Scientist: The target is a DUF4174 domain-containing protein from an unclassified Tenacibaculum.

Target sequence: MKNTVLIILFLAGIHQMFSQELDLPEYEWKNRVVLIITNGNSSLRKQQLYELHSSLREFEERKLAFFEIQPQRYRRISLKLKTENQDNWIYSEQPYEKYKSKKSKFKVLLIGLDGGIKNKRTKKIFTQKELFSIIDGMPMRRRELKRNH

Starting nanobody, numbered sequentially along the chain: QVQLVESGGGLVQAGGSLRLSCAASGRTSSIERMGWFRQAQGKEREFVATILLSDGKTYYTNSVKGRFTISRDDATNTVYLQMNSLKPEDTAIYYCAARTRYREDENGFDNPTIYWGQGTQVTVSS

Here is the predicted structure of the unmutated complex.
Amino acid sequence: MKNTVLIILFLAGIHQMFSQELDLPEYEWKNRVVLIITNGNSSLRKQQLYELHSSLREFEERKLAFFEIQPQRYRRISLKLKTENQDNWIYSEQPYEKYKSKKSKFKVLLIGLDGGIKNKRTKKIFTQKELFSIIDGMPMRRRELKRNH
Amino acid sequence: QVQLVESGGGLVQAGGSLRLSCAASGRTSSIERMGWFRQAQGKEREFVATILLSDGKTYYTNSVKGRFTISRDDATNTVYLQMNSLKPEDTAIYYCAARTRYREDENGFDNPTIYWGQGTQVTVSS
Repeated sequence: MKNTVLIILFLAGIHQMFSQELDLPEYEWKNRVVLIITNGNSSLRKQQLYELHSSLREFEERKLAFFEIQPQRYRRISLKLKTENQDNWIYSEQPYEKYKSKKSKFKVLLIGLDGGIKNKRTKKIFTQKELFSIIDGMPMRRRELKRNH
Repeated sequence: QVQLVESGGGLVQAGGSLRLSCAASGRTSSIERMGWFRQAQGKEREFVATILLSDGKTYYTNSVKGRFTISRDDATNTVYLQMNSLKPEDTAIYYCAARTRYREDENGFDNPTIYWGQGTQVTVSS
């Protein structure tokens, strides 16, 4: 009698877990997206994450959103003061399987406002200066800069 | 080439409703997404809503969630924007947009093409 209710709730919980994938279309035309795809804690991973210190205003001005994707989990990286949001991992294998490099344990993708992949790195990081230079050359960024400044 | 034709704009009082239509013609088989943008006088064009043609999932800017609904007619390559509870801040030229995905190289880079309509004026009086 009671066991039927428990089984139904358990199956519903499993379905909810598998529906928590990274949904990049939610960010299209709202953010430029950087995906940092890592497997392990390499020197490149440490360097890339370190580049996200400071420059919050410049990142926000360019509408940047940063995600880290690991084999079994992903997160949106908080760029504000580190008080609470650094540990918000979502456990899912699907983002890594979708975006991983076949040959490298480190990959970074830069995705424009239109959802297109505009640049990629596997053997070096994007520095802040490089990110800003690439973005500032994009057509939609040039239109943003033509606003009253 | 893809051509987009908007209709349904006009003048309406605050709290009112309008329904915008956008008909796509031409090489429509390459379209992956259709959506709406708007541009108020003196502001940059901003995203309003999009619908994925593959599965019908919809996405909205925060300021219109719960008031606007994007939908499509599968048979006619037409998308609609139902705008309810309109506010003076919704006054803008509304542009239909269609996005394709074109795969330019084997390294996974792409540069999707965006087609734009000419826009339709929506004016919400207070």

All structures and binding effects here are computed predictions, with no experimental measurements behind them.

What does F109→E do? In the binder's CDR3 loop, F109 rests against target N119 and K120.

Colleague: It gives a large predicted loss, and the variant has no reliable placement on the target. Glutamate might seem a good partner for lysine, but this position probably needs nonpolar packing that a carboxylate cannot supply.

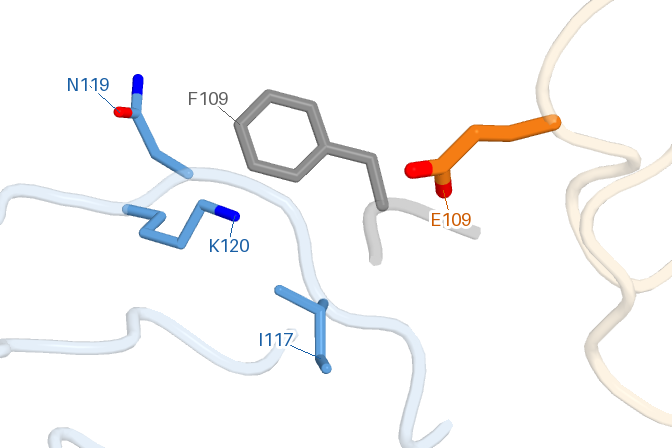
F109→E laid onto the earlier pose near target I117, N119 and K120, with the old side chain gray, the new one orange and target residues blue. Throughout, dashed lines are the polar contacts of just the one model drawn; the discussion ignores those that don't recur across predictions.

Scientist: And N107→W? Binder N107, also in CDR3, has a backbone hydrogen bond to target K120.

Colleague: Predicted affinity falls sharply, and how the binder would sit is uncertain. A bulky indole may not fit this part of the loop.

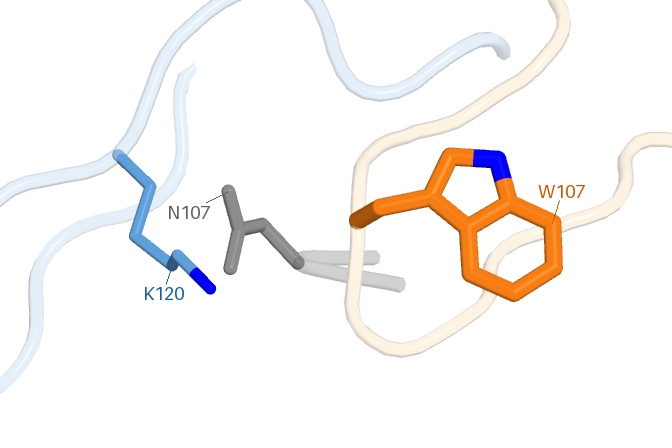
N107→W laid onto the earlier pose beside target K120.

Scientist: What about N107→D, at that same contact with K120?

Colleague: Predicted binding is about the same, so the starting design stays. The binder shifts, and D107 has no lasting contact. Binder R99 and E104 gain salt bridges to target E28 and K107, respectively, while backbone hydrogen bonds to target K30 and I117 disappear. These changes may cancel out.

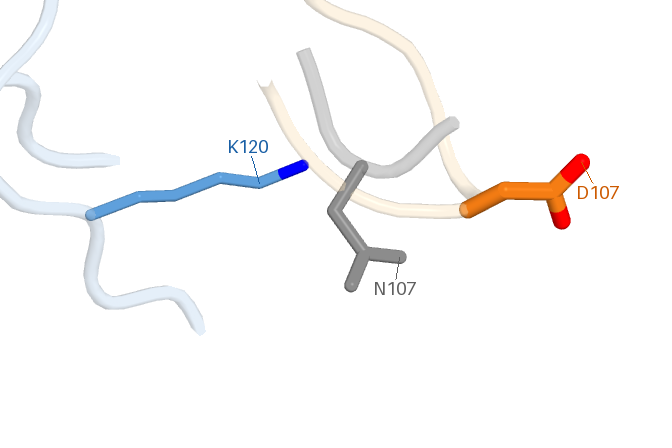
N107→D with target K120.

Scientist: How does F109→L fare, replacing the ring that lies against target N119 and K120?

Colleague: It is predicted to strengthen binding, and this becomes the best design so far. L109 nestles against target K118 and N119. Unlike glutamate, leucine keeps the position nonpolar, and it may fit the hydrocarbon parts of those residues better than a flat ring does.

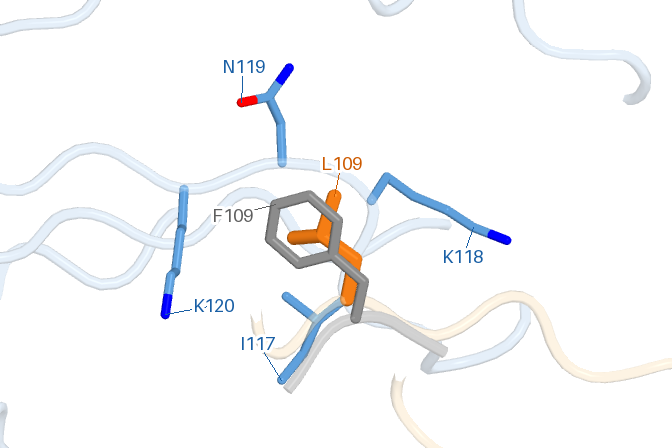
F109→L with target I117, K118, N119 and K120.

Scientist: With L109 carried forward, what does P112→A do? This CDR3 proline touches target D114 and G116.

Colleague: Predicted binding is weaker, so proline stays. A112 makes no steady contact, and binder N107 loses its bond to target K120. New contacts elsewhere, including hydrogen bonds from binder Y102 to the target backbone, apparently fail to compensate. Alanine may be too small to reach the surface.

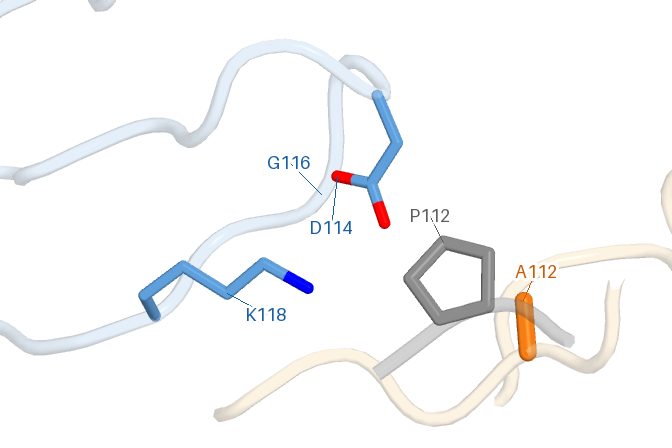
P112→A with target D114, G116 and K118.

Scientist: What about N107→D now that the binder has L109? N107 still makes its backbone bond to target K120.

Colleague: Here it is a predicted loss. D107 only grazes K120, and binder D110 loses its packing against target G116 and its backbone pairing with I117. Binder E104 again gains a salt bridge to target K107. Aspartate seems to disturb the loop in both settings, but the contacts do not clearly explain why it costs more here.

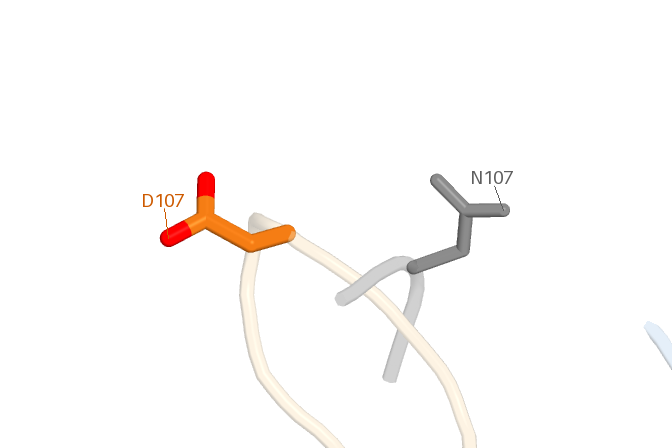
N107→D, with no target residue near enough to be drawn.

Scientist: And G108→P + L109→W? In CDR3, G108 skims target I117 and K120, while L109 sits against K118 and N119.

Colleague: The pair is predicted to destabilize the complex greatly, leaving no dependable bound arrangement. Proline could restrict the loop's backbone, or tryptophan could crowd the surface. This variant cannot separate the two.

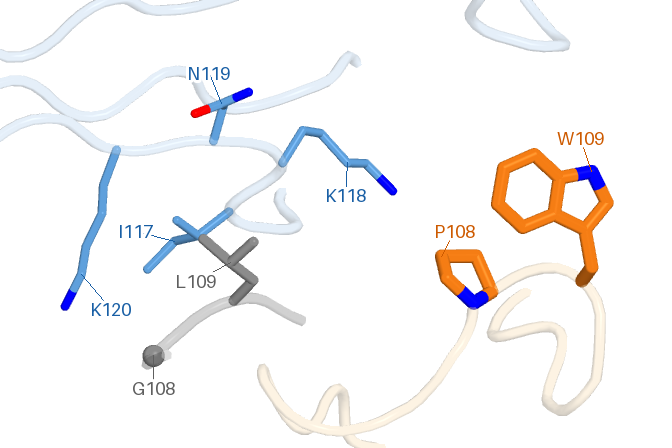
G108→P + L109→W laid onto the earlier pose near target I117, K118, N119 and K120.

Scientist: What happens with R33→I + L109→K? R33, in the binder's CDR1, forms a salt bridge with target E28, and L109 contacts target K118 and N119.

Colleague: Predicted affinity falls steeply, with no trustworthy model of the contacts. Isoleucine cannot form the salt bridge, and lysine would bring positive charge near target K118 and K120. Either could contribute.

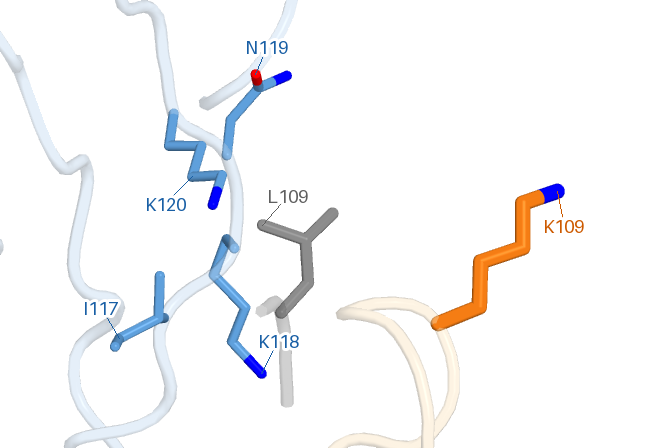
L109→K laid onto the earlier pose near target I117, K118, N119 and K120.

Scientist: And R33→I alone, replacing the partner of target E28?

Colleague: That is predicted to weaken binding, though less than the pair, which suggests that K109 adds a cost of its own. I33 lies against target E28 and W29, and binder E44 loses contact with target R147. A hydrophobic branch may be a poor neighbor for the acidic E28.

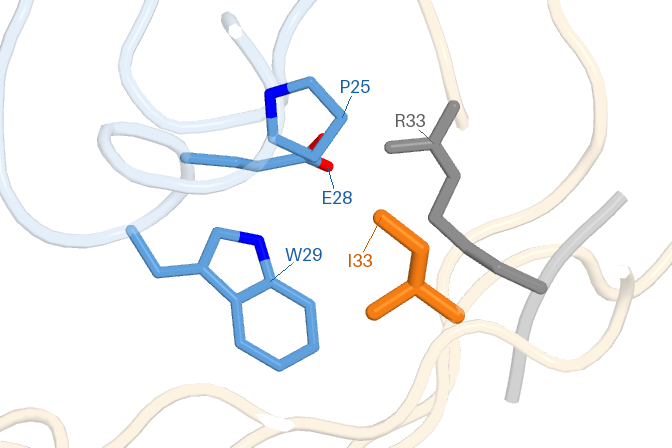
R33→I with target P25, E28 and W29.

Scientist: What does G108→A do? This binder glycine makes only glancing contact with target I117 and K120.

Colleague: Predicted binding is far weaker, and the binder cannot be placed with confidence. Such faint contacts do not explain it. The loop may need a backbone shape or tight turn that glycine allows, which would also fit the variant containing P108.

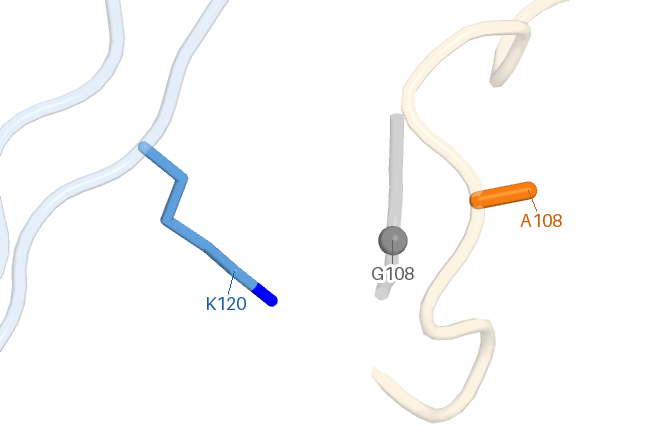
G108→A with target K120.

Scientist: How about Y59→A + N111→S? Y59, in CDR2, hydrogen-bonds to target D23 and lies across D23, P25 and E26. N111, in CDR3, just brushes target K118.

Colleague: Predicted affinity is essentially unchanged, and neither swap is kept. A59 barely reaches target K30, and S111 has no persistent contact. The binder shifts, however: its R33 gains contacts with target W29 and the P25 backbone, and its F37 meets target M140. These may offset the missing tyrosine.

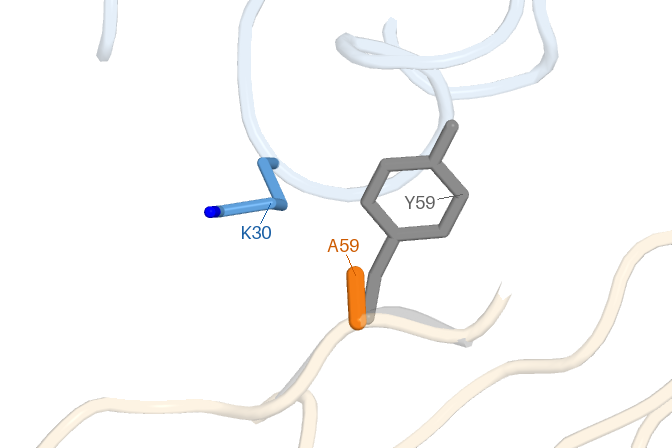
Y59→A near target K30, with the old binder laid onto the new pose.

Scientist: And P112→T, at the binder proline touching target D114 and G116?

Colleague: Predicted binding holds about level, so the best design so far keeps proline. T112 hydrogen-bonds to target D114, and binder K65 gains a salt bridge to target E26. Set beside alanine, this suggests that the position needs to engage D114, through either packing or a polar bond.

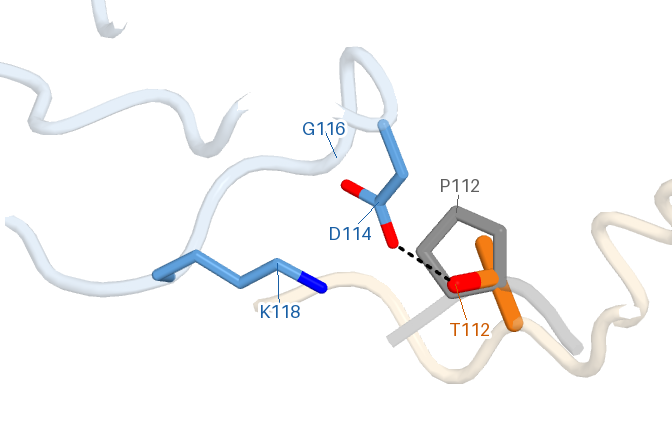
P112→T with target D114, G116 and K118.

Scientist: What about R33→L + R99→G? Binder R33 pairs with target E28, and R99, in CDR3, hydrogen-bonds to the backbone of target D114.

Colleague: The result is a large predicted loss, with no convincing bound structure. Removing both arginines may leave this acidic patch without a positive partner, and glycine could also loosen CDR3. Neither swap can be singled out.

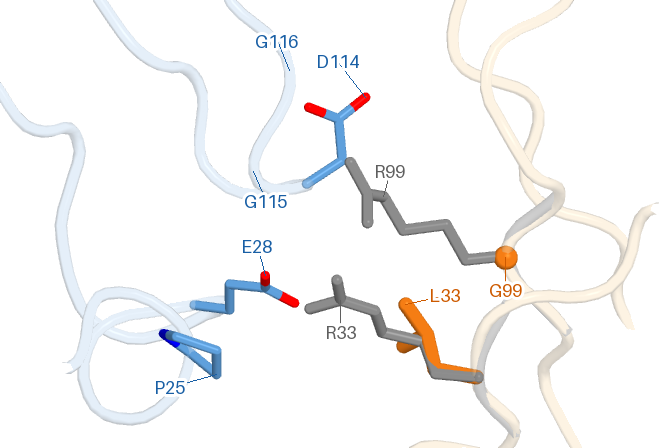
R33→L + R99→G laid onto the earlier pose near target P25, E28, D114, G115 and G116.

Scientist: How does R33→S + K57→R fare? R33 has its salt bridge to target E28, and K57, in CDR2, has one to target D23.

Colleague: Predicted affinity rises, and both swaps join L109 in the best design so far. R57 keeps the bridge to D23, while S33 hardly touches E28. Binder R99 now presses against target E28 and D114, although binder P112 leaves target G116 and binder E44 approaches the like-charged target E144. Serine may give R99 room that isoleucine does not, or arginine may suit D23 better, so the credit goes to the pair.

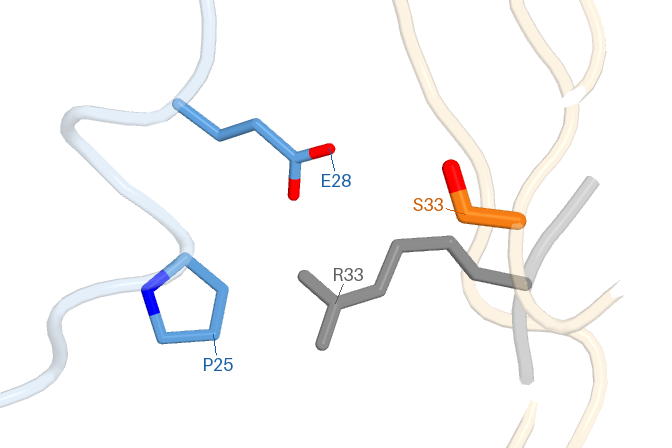
R33→S with target P25 and E28.

Scientist: On that design, what does D110→V do? This CDR3 aspartate touches target G116, pairs backbone to backbone with I117 and has a backbone hydrogen bond to K118.

Colleague: It is predicted to stabilize the complex and is carried forward. V110 keeps the G116 contact and the backbone pairing, and adds packing against I117. Binder I114 also meets target D114, while binder positions 109 and 110 let go of K118. Valine is nonpolar and favors an extended backbone, which probably suits lying alongside this target strand.

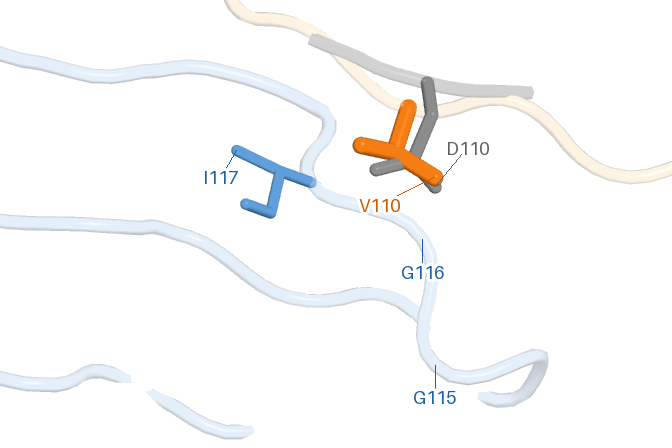
D110→V with target G115, G116 and I117.

Scientist: And N111→E? In the best design so far, binder N111 hydrogen-bonds to target K118.

Colleague: Predicted binding is much weaker, and no reliable arrangement emerges despite the prospect of a salt bridge. Serine is tolerated in the earlier paired variant, so glutamate's length or charge is a likelier cause than simply losing asparagine.

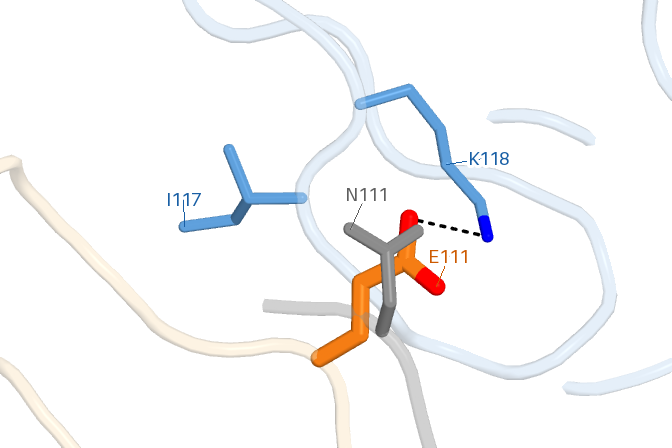
N111→E with target I117 and K118.

Scientist: What about T50→Y + Y59→S in CDR2? T50 lightly touches target W29, while Y59 bonds to target D23 and covers D23, P25 and E26.

Colleague: Together they bring a large predicted loss, with the binder's placement unresolved. Since Y59 can be removed in another variant without a net cost, crowding by Y50 near W29 is plausible, but these swaps are not separated.

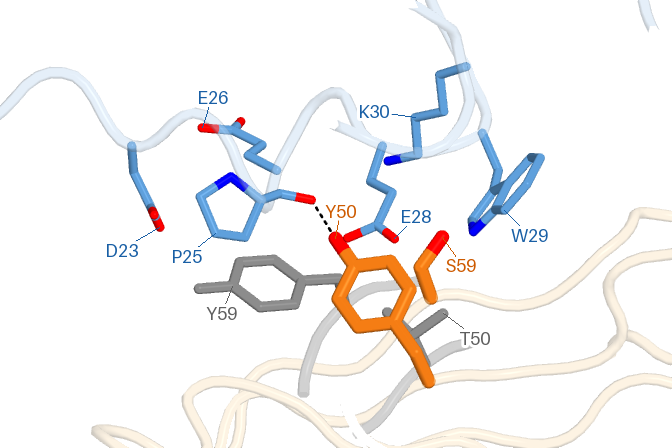
T50→Y + Y59→S with target D23, P25, E26, E28, W29 and K30.

Scientist: Which design is best overall?

Colleague: The one carrying R33→S + K57→R + F109→L + D110→V. Its predicted binding is far stronger than the starting design's, and its interface is modelled with confidence.

Final sequence: QVQLVESGGGLVQAGGSLRLSCAASGRTSSIESMGWFRQAQGKEREFVATILLSDGRTYYTNSVKGRFTISRDDATNTVYLQMNSLKPEDTAIYYCAARTRYREDENGLVNPTIYWGQGTQVTVSS

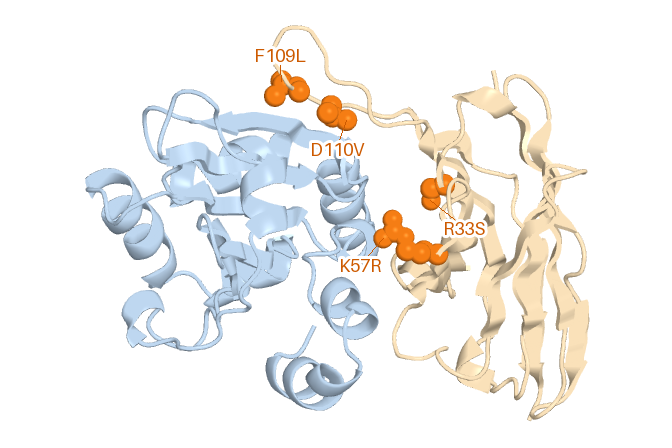
The whole final complex, with the target pale blue, the binder pale orange and side chains that differ from the start as orange spheres.

Scientist: What does this target want from a binder?

Colleague: Along the target strand from G115 to K120, the predictions favor moderately sized nonpolar side chains in CDR3: leucine at 109 and valine at 110, whose backbone pairs with target I117. Around them, they favor keeping binder N107, G108 and N111, with proline or threonine at 112 to reach target D114.

The target's acidic residues are matched by positive ones, with binder R57 at D23 and R99 at E28. A small serine at binder position 33 is favored in combination with R57. Binder Y59 covers target D23, P25 and E26, while framework F37 and F47 rest on target W29 and framework E44 pairs with target K63, though no swap tests those framework contacts.

The predictions argue against charge at binder position 109, tryptophan or aspartate at 107, replacing G108, glutamate at 111, alanine at 112 and isoleucine at 33. They also disfavor R33→L + R99→G and T50→Y + Y59→S as pairs. A nearby target lysine is not reason enough to add an acid, since none of those swaps gives a predicted gain.